A nanobody against a galectin from Channa argus

This site on the Channa argus galectin posed a problem of mixed chemistry. Its strands displayed valines and threonines among charged side chains, with polar loops alongside, so a binder had to cover greasy patches while accommodating nearby charges. Every effect described here came from computed structures and their interfaces, and none was confirmed by experiment.

Target sequence: MLKTTFRAGQTLTIGGVPTLKAEDFSVNICTDDNNIALHVNPRFQYHDDKKKVVFNSCQGGSWEQEIREGEFPFFHGTEFKIVIKFNGKDFVVTFSDGTNVVFLNRIGLEEYPFINIHGDCSITSFNIV

Starting nanobody: QVQLQESGGGLVQAGGSLRLSCAASGSISDIVFMGWYRQAPGKEREQVAGILYDGFTHYADSVKGRFTISRDNDTVYLQMNSLKPEDTAVYYCAALVYTEGGRLSPEKYWGQGTQVTVSS

The predicted pose of the binder on its target:
Amino acid sequence: MLKTTFRAGQTLTIGGVPTLKAEDFSVNICTDDNNIALHVNPRFQYHDDKKKVVFNSCQGGSWEQEIREGEFPFFHGTEFKIVIKFNGKDFVVTFSDGTNVVFLNRIGLEEYPFINIHGDCSITSFNIV
Amino acid sequence: QVQLQESGGGLVQAGGSLRLSCAASGSISDIVFMGWYRQAPGKEREQVAGILYDGFTHYADSVKGRFTISRDNDTVYLQMNSLKPEDTAVYYCAALVYTEGGRLSPEKYWGQGTQVTVSS
């Protein structure tokens, strides 16, 4: 868990490489493990999901309504970029192929103190501007 | 509004090269992504290559090693080498853009397309 404040108006760009046997990984913008404003979860294989990106939020430990839009521009062993613009009211998530998803800031805070990256990937770059 | 203008298409023999250009103009605040797409007769439009605002590039498997995308300010280029007849298509430029005084969400704009024909 990275203690790095992400504020409205900023853009976060994460570069990473999924491991050769990766099943899934996630990028999380949160206040703690039970309160996640944005969960971006590329799933190569996870339960019944195959090559799906799942978006959600979590409040008080309870997961909310999933969004499952877009393509799956991730490949084992190949570098990716995830670009997250925080607008205050929402997050705009753009992937390496230019596809994007708009996800509402359901928690509604203007800043989040933690960025959490879990699962089967190595991080190659991390930049907030 | 935003306009995209492609150029550089034409007729070329197999094994040859072409360079496409696409200039974005208008009320642009930021360009998040620019990309090249193509559509052959009777087929769906497919992404060929893309470039993010920070210079990170993405290619379709069918063109890796032959095509190179690059960007200079609001102009994106596609260098196409070792062209094959199956590369024959209308090539479109697209950009994901935040407009000046516009919405908080970016919008996607498309060019008119430029024909590339590769003879065998």

Numbering runs sequentially along each chain and follows no antibody scheme. Each step was made on the best design so far and compared with it.

The first step changed the binder's Tyr53 to Val and Ser105 to Lys. In CDR2, Tyr53 had hydrogen-bonded to the target's Thr13 and rested on Val83, while Ser105 in CDR3 only grazed Asp90, Val92 and Val102. Computed binding stayed about level, and the pair was dropped. Val53 had no steady contact, whereas Lys105 lay against the target's Val102, so a loss and a gain may have cancelled.

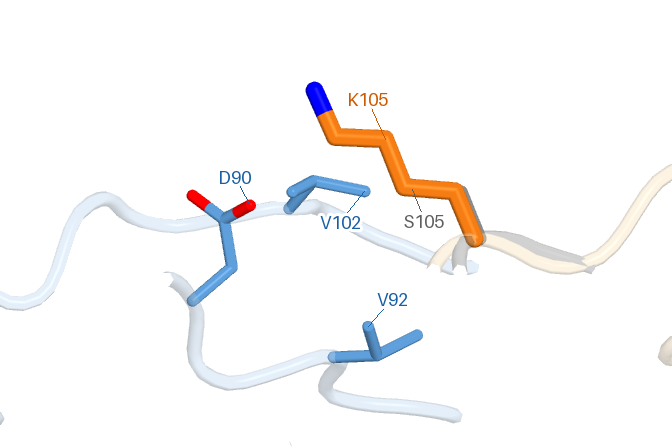
Ser105 to Lys near target Asp90, Val92 and Val102, with the old side chain in gray, the new one in orange and target residues in blue. These views use one predicted model apiece and draw its polar contacts as dashes; some don't hold up in repeat predictions, and the text doesn't count them.

Next, in CDR3, Leu96 went to Ala and Tyr98 to Asp. The leucine had leaned on the target's Asn100, and the tyrosine had brushed Lys85 and Val92. The variant underperformed badly in silico and was discarded. It could not be placed reliably on the target, perhaps because too much nonpolar bulk was gone, though neither substitution could be blamed alone.

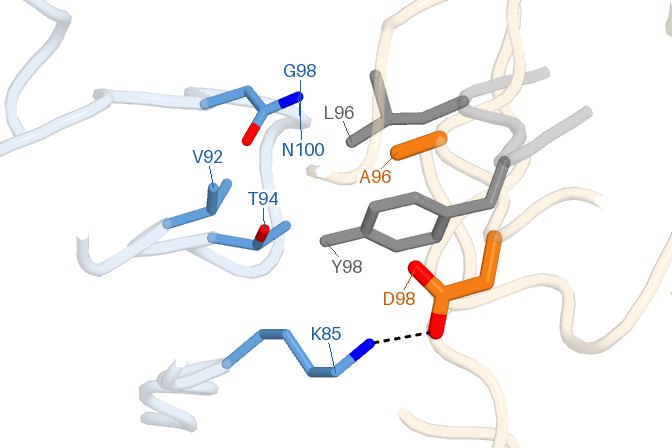
Leu96 to Ala and Tyr98 to Asp, with target Lys85, Val92, Thr94, Gly98 and Asn100.

The third step changed Phe33 to Trp in CDR1, where the ring lay over the target's Asp97 and Gly98. Computed binding hardly moved, so Phe33 stayed. The indole covered the same residues and hydrogen-bonded to the backbone of target Ser96. Elsewhere, binder Leu52 reached Val83 while binder Val32 left Thr94, suggesting an even trade.

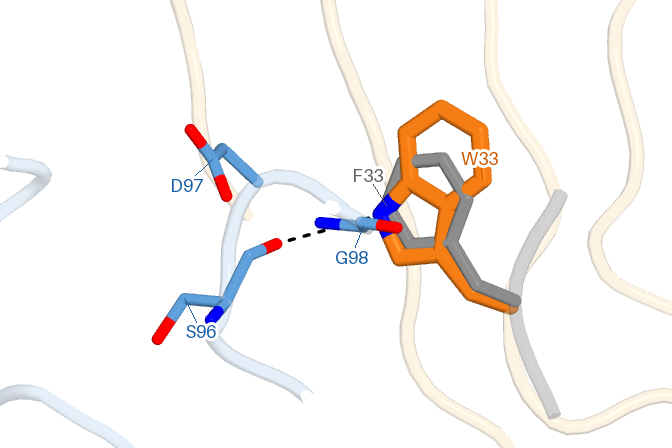
Phe33 to Trp, with target Ser96, Asp97 and Gly98.

The same ring over Asp97 and Gly98 was then replaced by changing Phe33 to Leu. This was predicted to impair binding severely and was not kept. No dependable pose emerged. Glycine leaves its backbone exposed, and a flat ring probably covers such a surface better than a branched side chain.

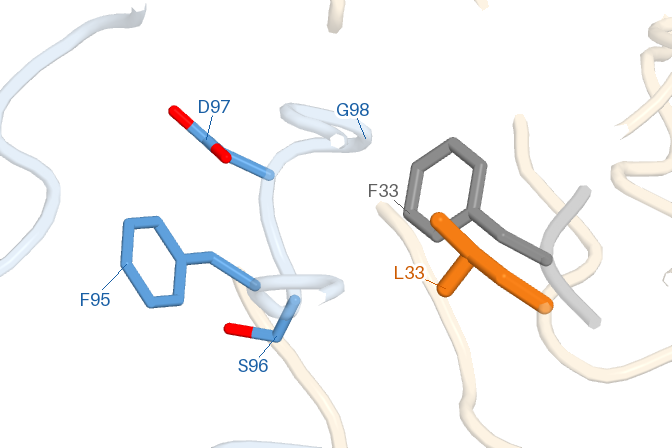
Phe33 to Leu, with target Phe95, Ser96, Asp97 and Gly98.

Step five changed only Leu96 to Arg, at the contact with the target's Asn100. Computed binding went down sharply, and leucine was retained. Arginine still lay against Asn100 and hydrogen-bonded to it and to the Gly98 backbone, although binder His58 lost touch with Ser96. The new bonds may not have repaid the cost of taking a charged group out of water.

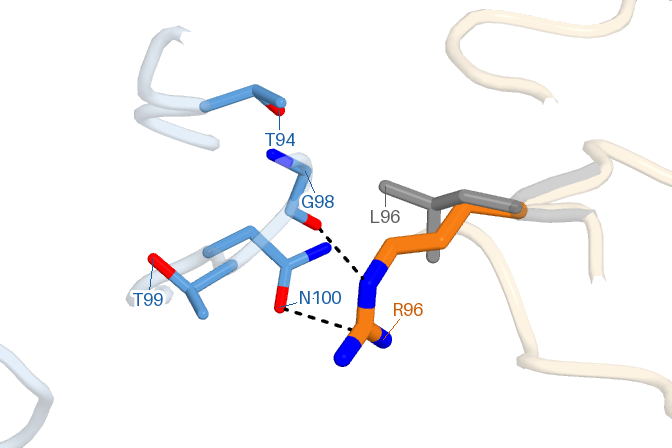
Leu96 to Arg, with target Thr94, Gly98, Thr99 and Asn100.

In CDR2, His58 to Arg replaced a ring that sat against the target's Ser96 and Asp97. The variant outperformed the starting nanobody in silico and became the best design so far. Arg58 only skimmed Pro73, Phe75, Ser96 and Asp97, so the contacts did not explain the gain. Attraction to Asp97 was possible, but no salt bridge appeared.

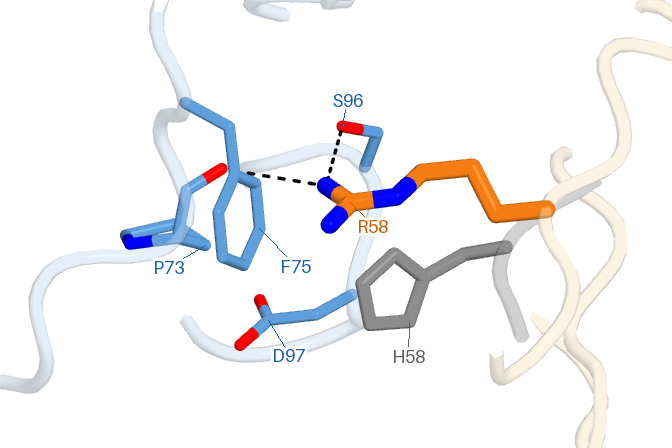
His58 to Arg, with target Pro73, Phe75, Ser96 and Asp97.

Step seven combined Phe33 to Arg with Pro106 to Val, altering the contact with the target's Asp97 and Gly98 and a CDR3 contact with Val92. The pair was predicted to diminish binding greatly and was set aside. The complex had no trustworthy arrangement. Losing the ring was a plausible cause, given the result with Leu33, but the valine's share was unknown.

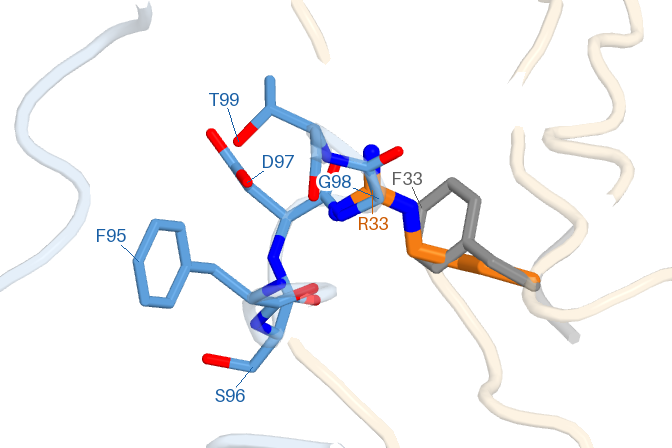
Phe33 to Arg, with the variant laid onto the earlier design's pose beside target Phe95, Ser96, Asp97, Gly98 and Thr99.

Then came Leu104 to Ile, at a CDR3 residue that touched the target's Asn87 and hydrogen-bonded to it through its own backbone. Computed binding was essentially unchanged, and Leu104 remained. Isoleucine preserved both interactions, and binder Tyr98 settled against Lys85. A backbone bond would be expected to tolerate such a similar side chain.

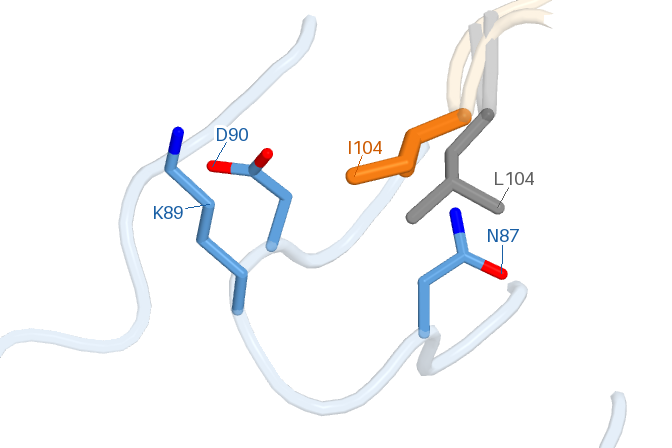
Leu104 to Ile, with target Asn87, Lys89 and Asp90.

Step nine changed Arg58 to Ser and Leu96 to Ser. The arginine had lightly touched the target's Ser96, Asp97 and nearby residues, and the leucine had rested on Asn100. Computed binding fell steeply, so neither was carried forward. Ser58 hydrogen-bonded to the target's Ser96 backbone, and the binder's new Ser96 to Asn100 and the Gly98 backbone. In the framework, Tyr37 replaced Gln47 in bonding to the backbone of target Asp97. Added hydrogen bonds apparently did not compensate for the lost side chains, although the two effects could not be separated.

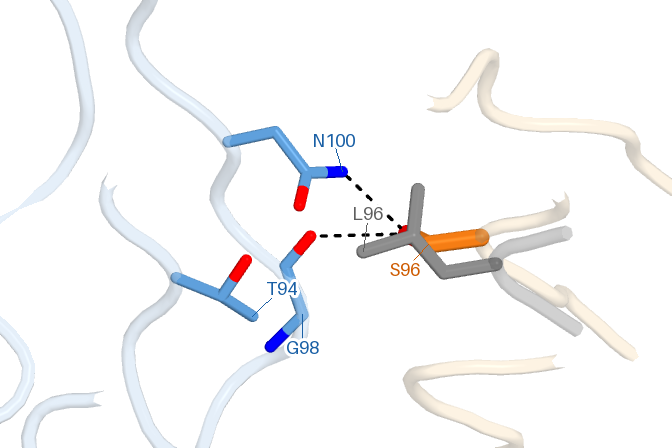
Leu96 to Ser, with target Thr94, Gly98 and Asn100.

Tyr53 to Leu followed, removing the ring on the target's Val83 and the hydroxyl bonded to Thr13. It underperformed in silico and was rejected. Like valine earlier, leucine found no steady contact, probably lacking the ring's reach. The level result with valine may have owed something to the accompanying Lys105.

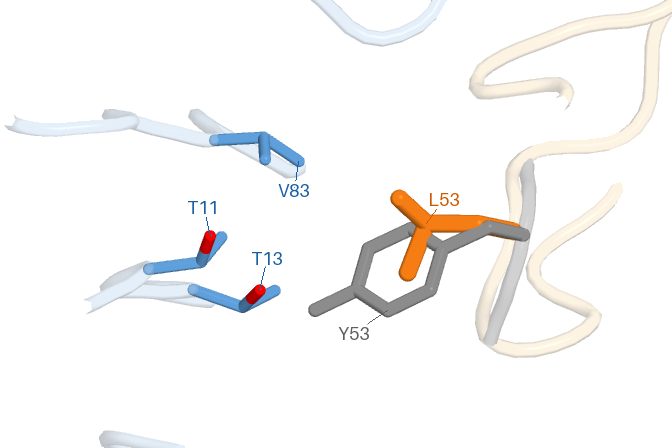
Tyr53 to Leu, with target Thr11, Thr13 and Val83.

Next door, Leu52 to Lys changed a side chain that lay against the target's Lys81 and Ser96. This was predicted to impair binding heavily, and leucine stayed. No reliable pose was found. The new positive charge may have repelled Lys81 and disturbed its salt bridge with binder Asp54.

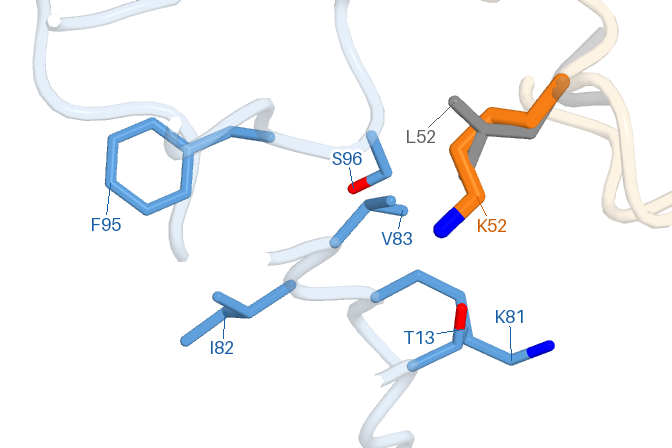
Leu52 to Lys, with the variant laid onto the earlier design's pose beside target Thr13, Lys81, Ile82, Val83, Phe95 and Ser96.

Step twelve changed Tyr53 to Phe, again at the contact with the target's Thr13 and Val83. Computed binding went up, making this the best design so far. The ring stayed on Val83 without the bond to Thr13, while binder Leu96 slipped off Asn100. The ring therefore seemed to be the useful part, and the hydroxyl may have cost more to dehydrate than its bond returned.

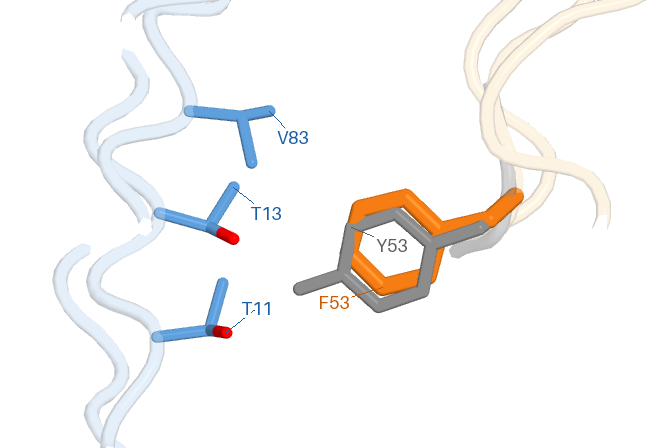
Tyr53 to Phe, with target Thr11, Thr13 and Val83.

Arg58 to Gln then replaced a residue that by now rested on the target's Asp97. The variant performed about equally in silico, so arginine was kept. Glutamine touched Asp97 and Ser96 and hydrogen-bonded to the latter, which suggested that a long polar side chain could serve here without a charge.

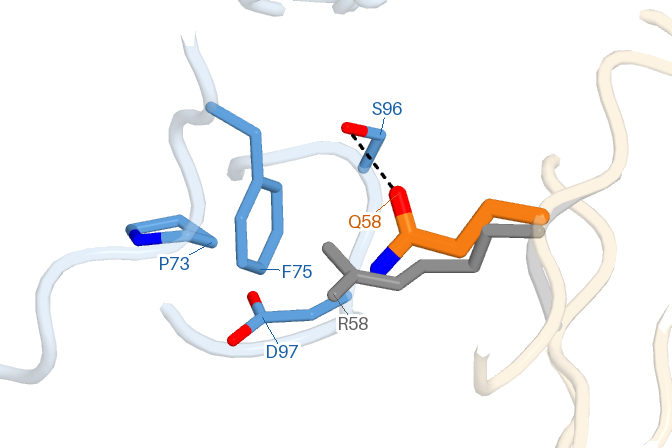
Arg58 to Gln, with target Pro73, Phe75, Ser96 and Asp97.

Phe33 to Leu was tried again on the updated design, whose ring still covered the target's Asp97 and Gly98. Computed binding dropped markedly, and the substitution was discarded. Leucine made only glancing contact with that loop. Despite some new packing elsewhere, binder Gln47 and Leu104 lost their hydrogen bonds to Asp97 and Asn87, hinting that the ring helped seat the whole nanobody.

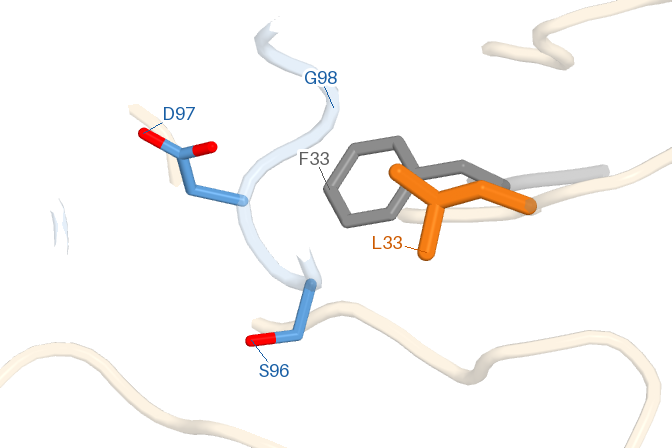
Phe33 to Leu, with target Ser96, Asp97 and Gly98.

Step fifteen changed Ser105 to Thr and Pro106 to Ile. The serine had grazed the target's Val92 and Val102, and the proline had sat on Val92. Together they were predicted to boost binding, giving a new best design so far. Thr105 remained marginal, while Ile106 spanned Val92 and Asn100. Binder Leu52, Leu96 and Tyr98 gained contact with Val83, Gly98 and Val92 respectively, though Leu52 left Ser96 and Leu104 lost its bond to Asn87. Broader nonpolar coverage was a likely reason, but neither substitution was tested alone.

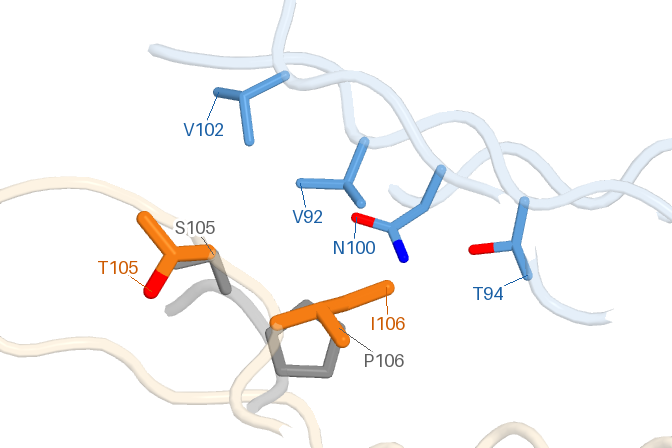
Ser105 to Thr and Pro106 to Ile, with target Val92, Thr94, Asn100 and Val102.

Tyr98 to Trp enlarged a ring that now lay on the target's Lys85 and Val92. No real change in binding was predicted, and tyrosine stayed. Tryptophan kept Lys85 but exchanged Val92 for Thr11 and Val83, apparently trading one patch for a comparable one.

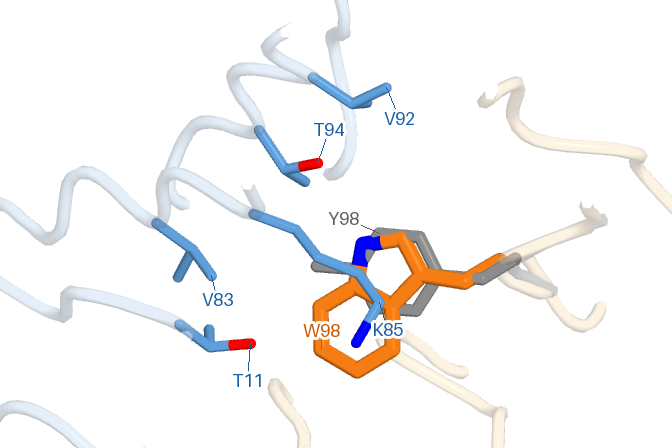
Tyr98 to Trp, with target Thr11, Val83, Lys85, Val92 and Thr94.

The best design overall carried Tyr53 to Phe, His58 to Arg, Ser105 to Thr and Pro106 to Ile. It far outperformed the starting nanobody in silico, and its interface was modelled with confidence.

Final nanobody: QVQLQESGGGLVQAGGSLRLSCAASGSISDIVFMGWYRQAPGKEREQVAGILFDGFTRYADSVKGRFTISRDNDTVYLQMNSLKPEDTAVYYCAALVYTEGGRLTIEKYWGQGTQVTVSS

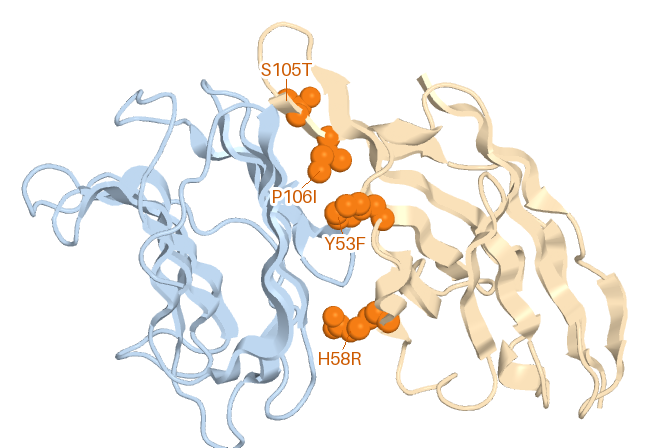
The final complex, with the target in pale blue, the binder in pale orange and the side chains that differ from the start as orange spheres.

Against this target, the predictions favored an aromatic ring at binder position 33 over the target's Asp97 and Gly98, Phe53 on Val83, Leu52 beside Lys81, and Leu96 near Gly98 and Asn100. They also favored Arg or Gln at position 58 beside Asp97, and Thr105 together with Ile106 near Val92. Either Tyr or Trp suited position 98, and Leu or Ile position 104. The final model also placed binder Val32 on Thr94, Phe56 against Glu79 through Lys81, and Gln47 at the Asp97 backbone, with salt bridges from binder Asp54 to Lys81 and Arg103 to Asp90, though none of these was varied. The predictions argued against losing the ring at 33 or 53, adding positive charge at 52 or 96, and trading nonpolar packing for extra hydrogen bonds.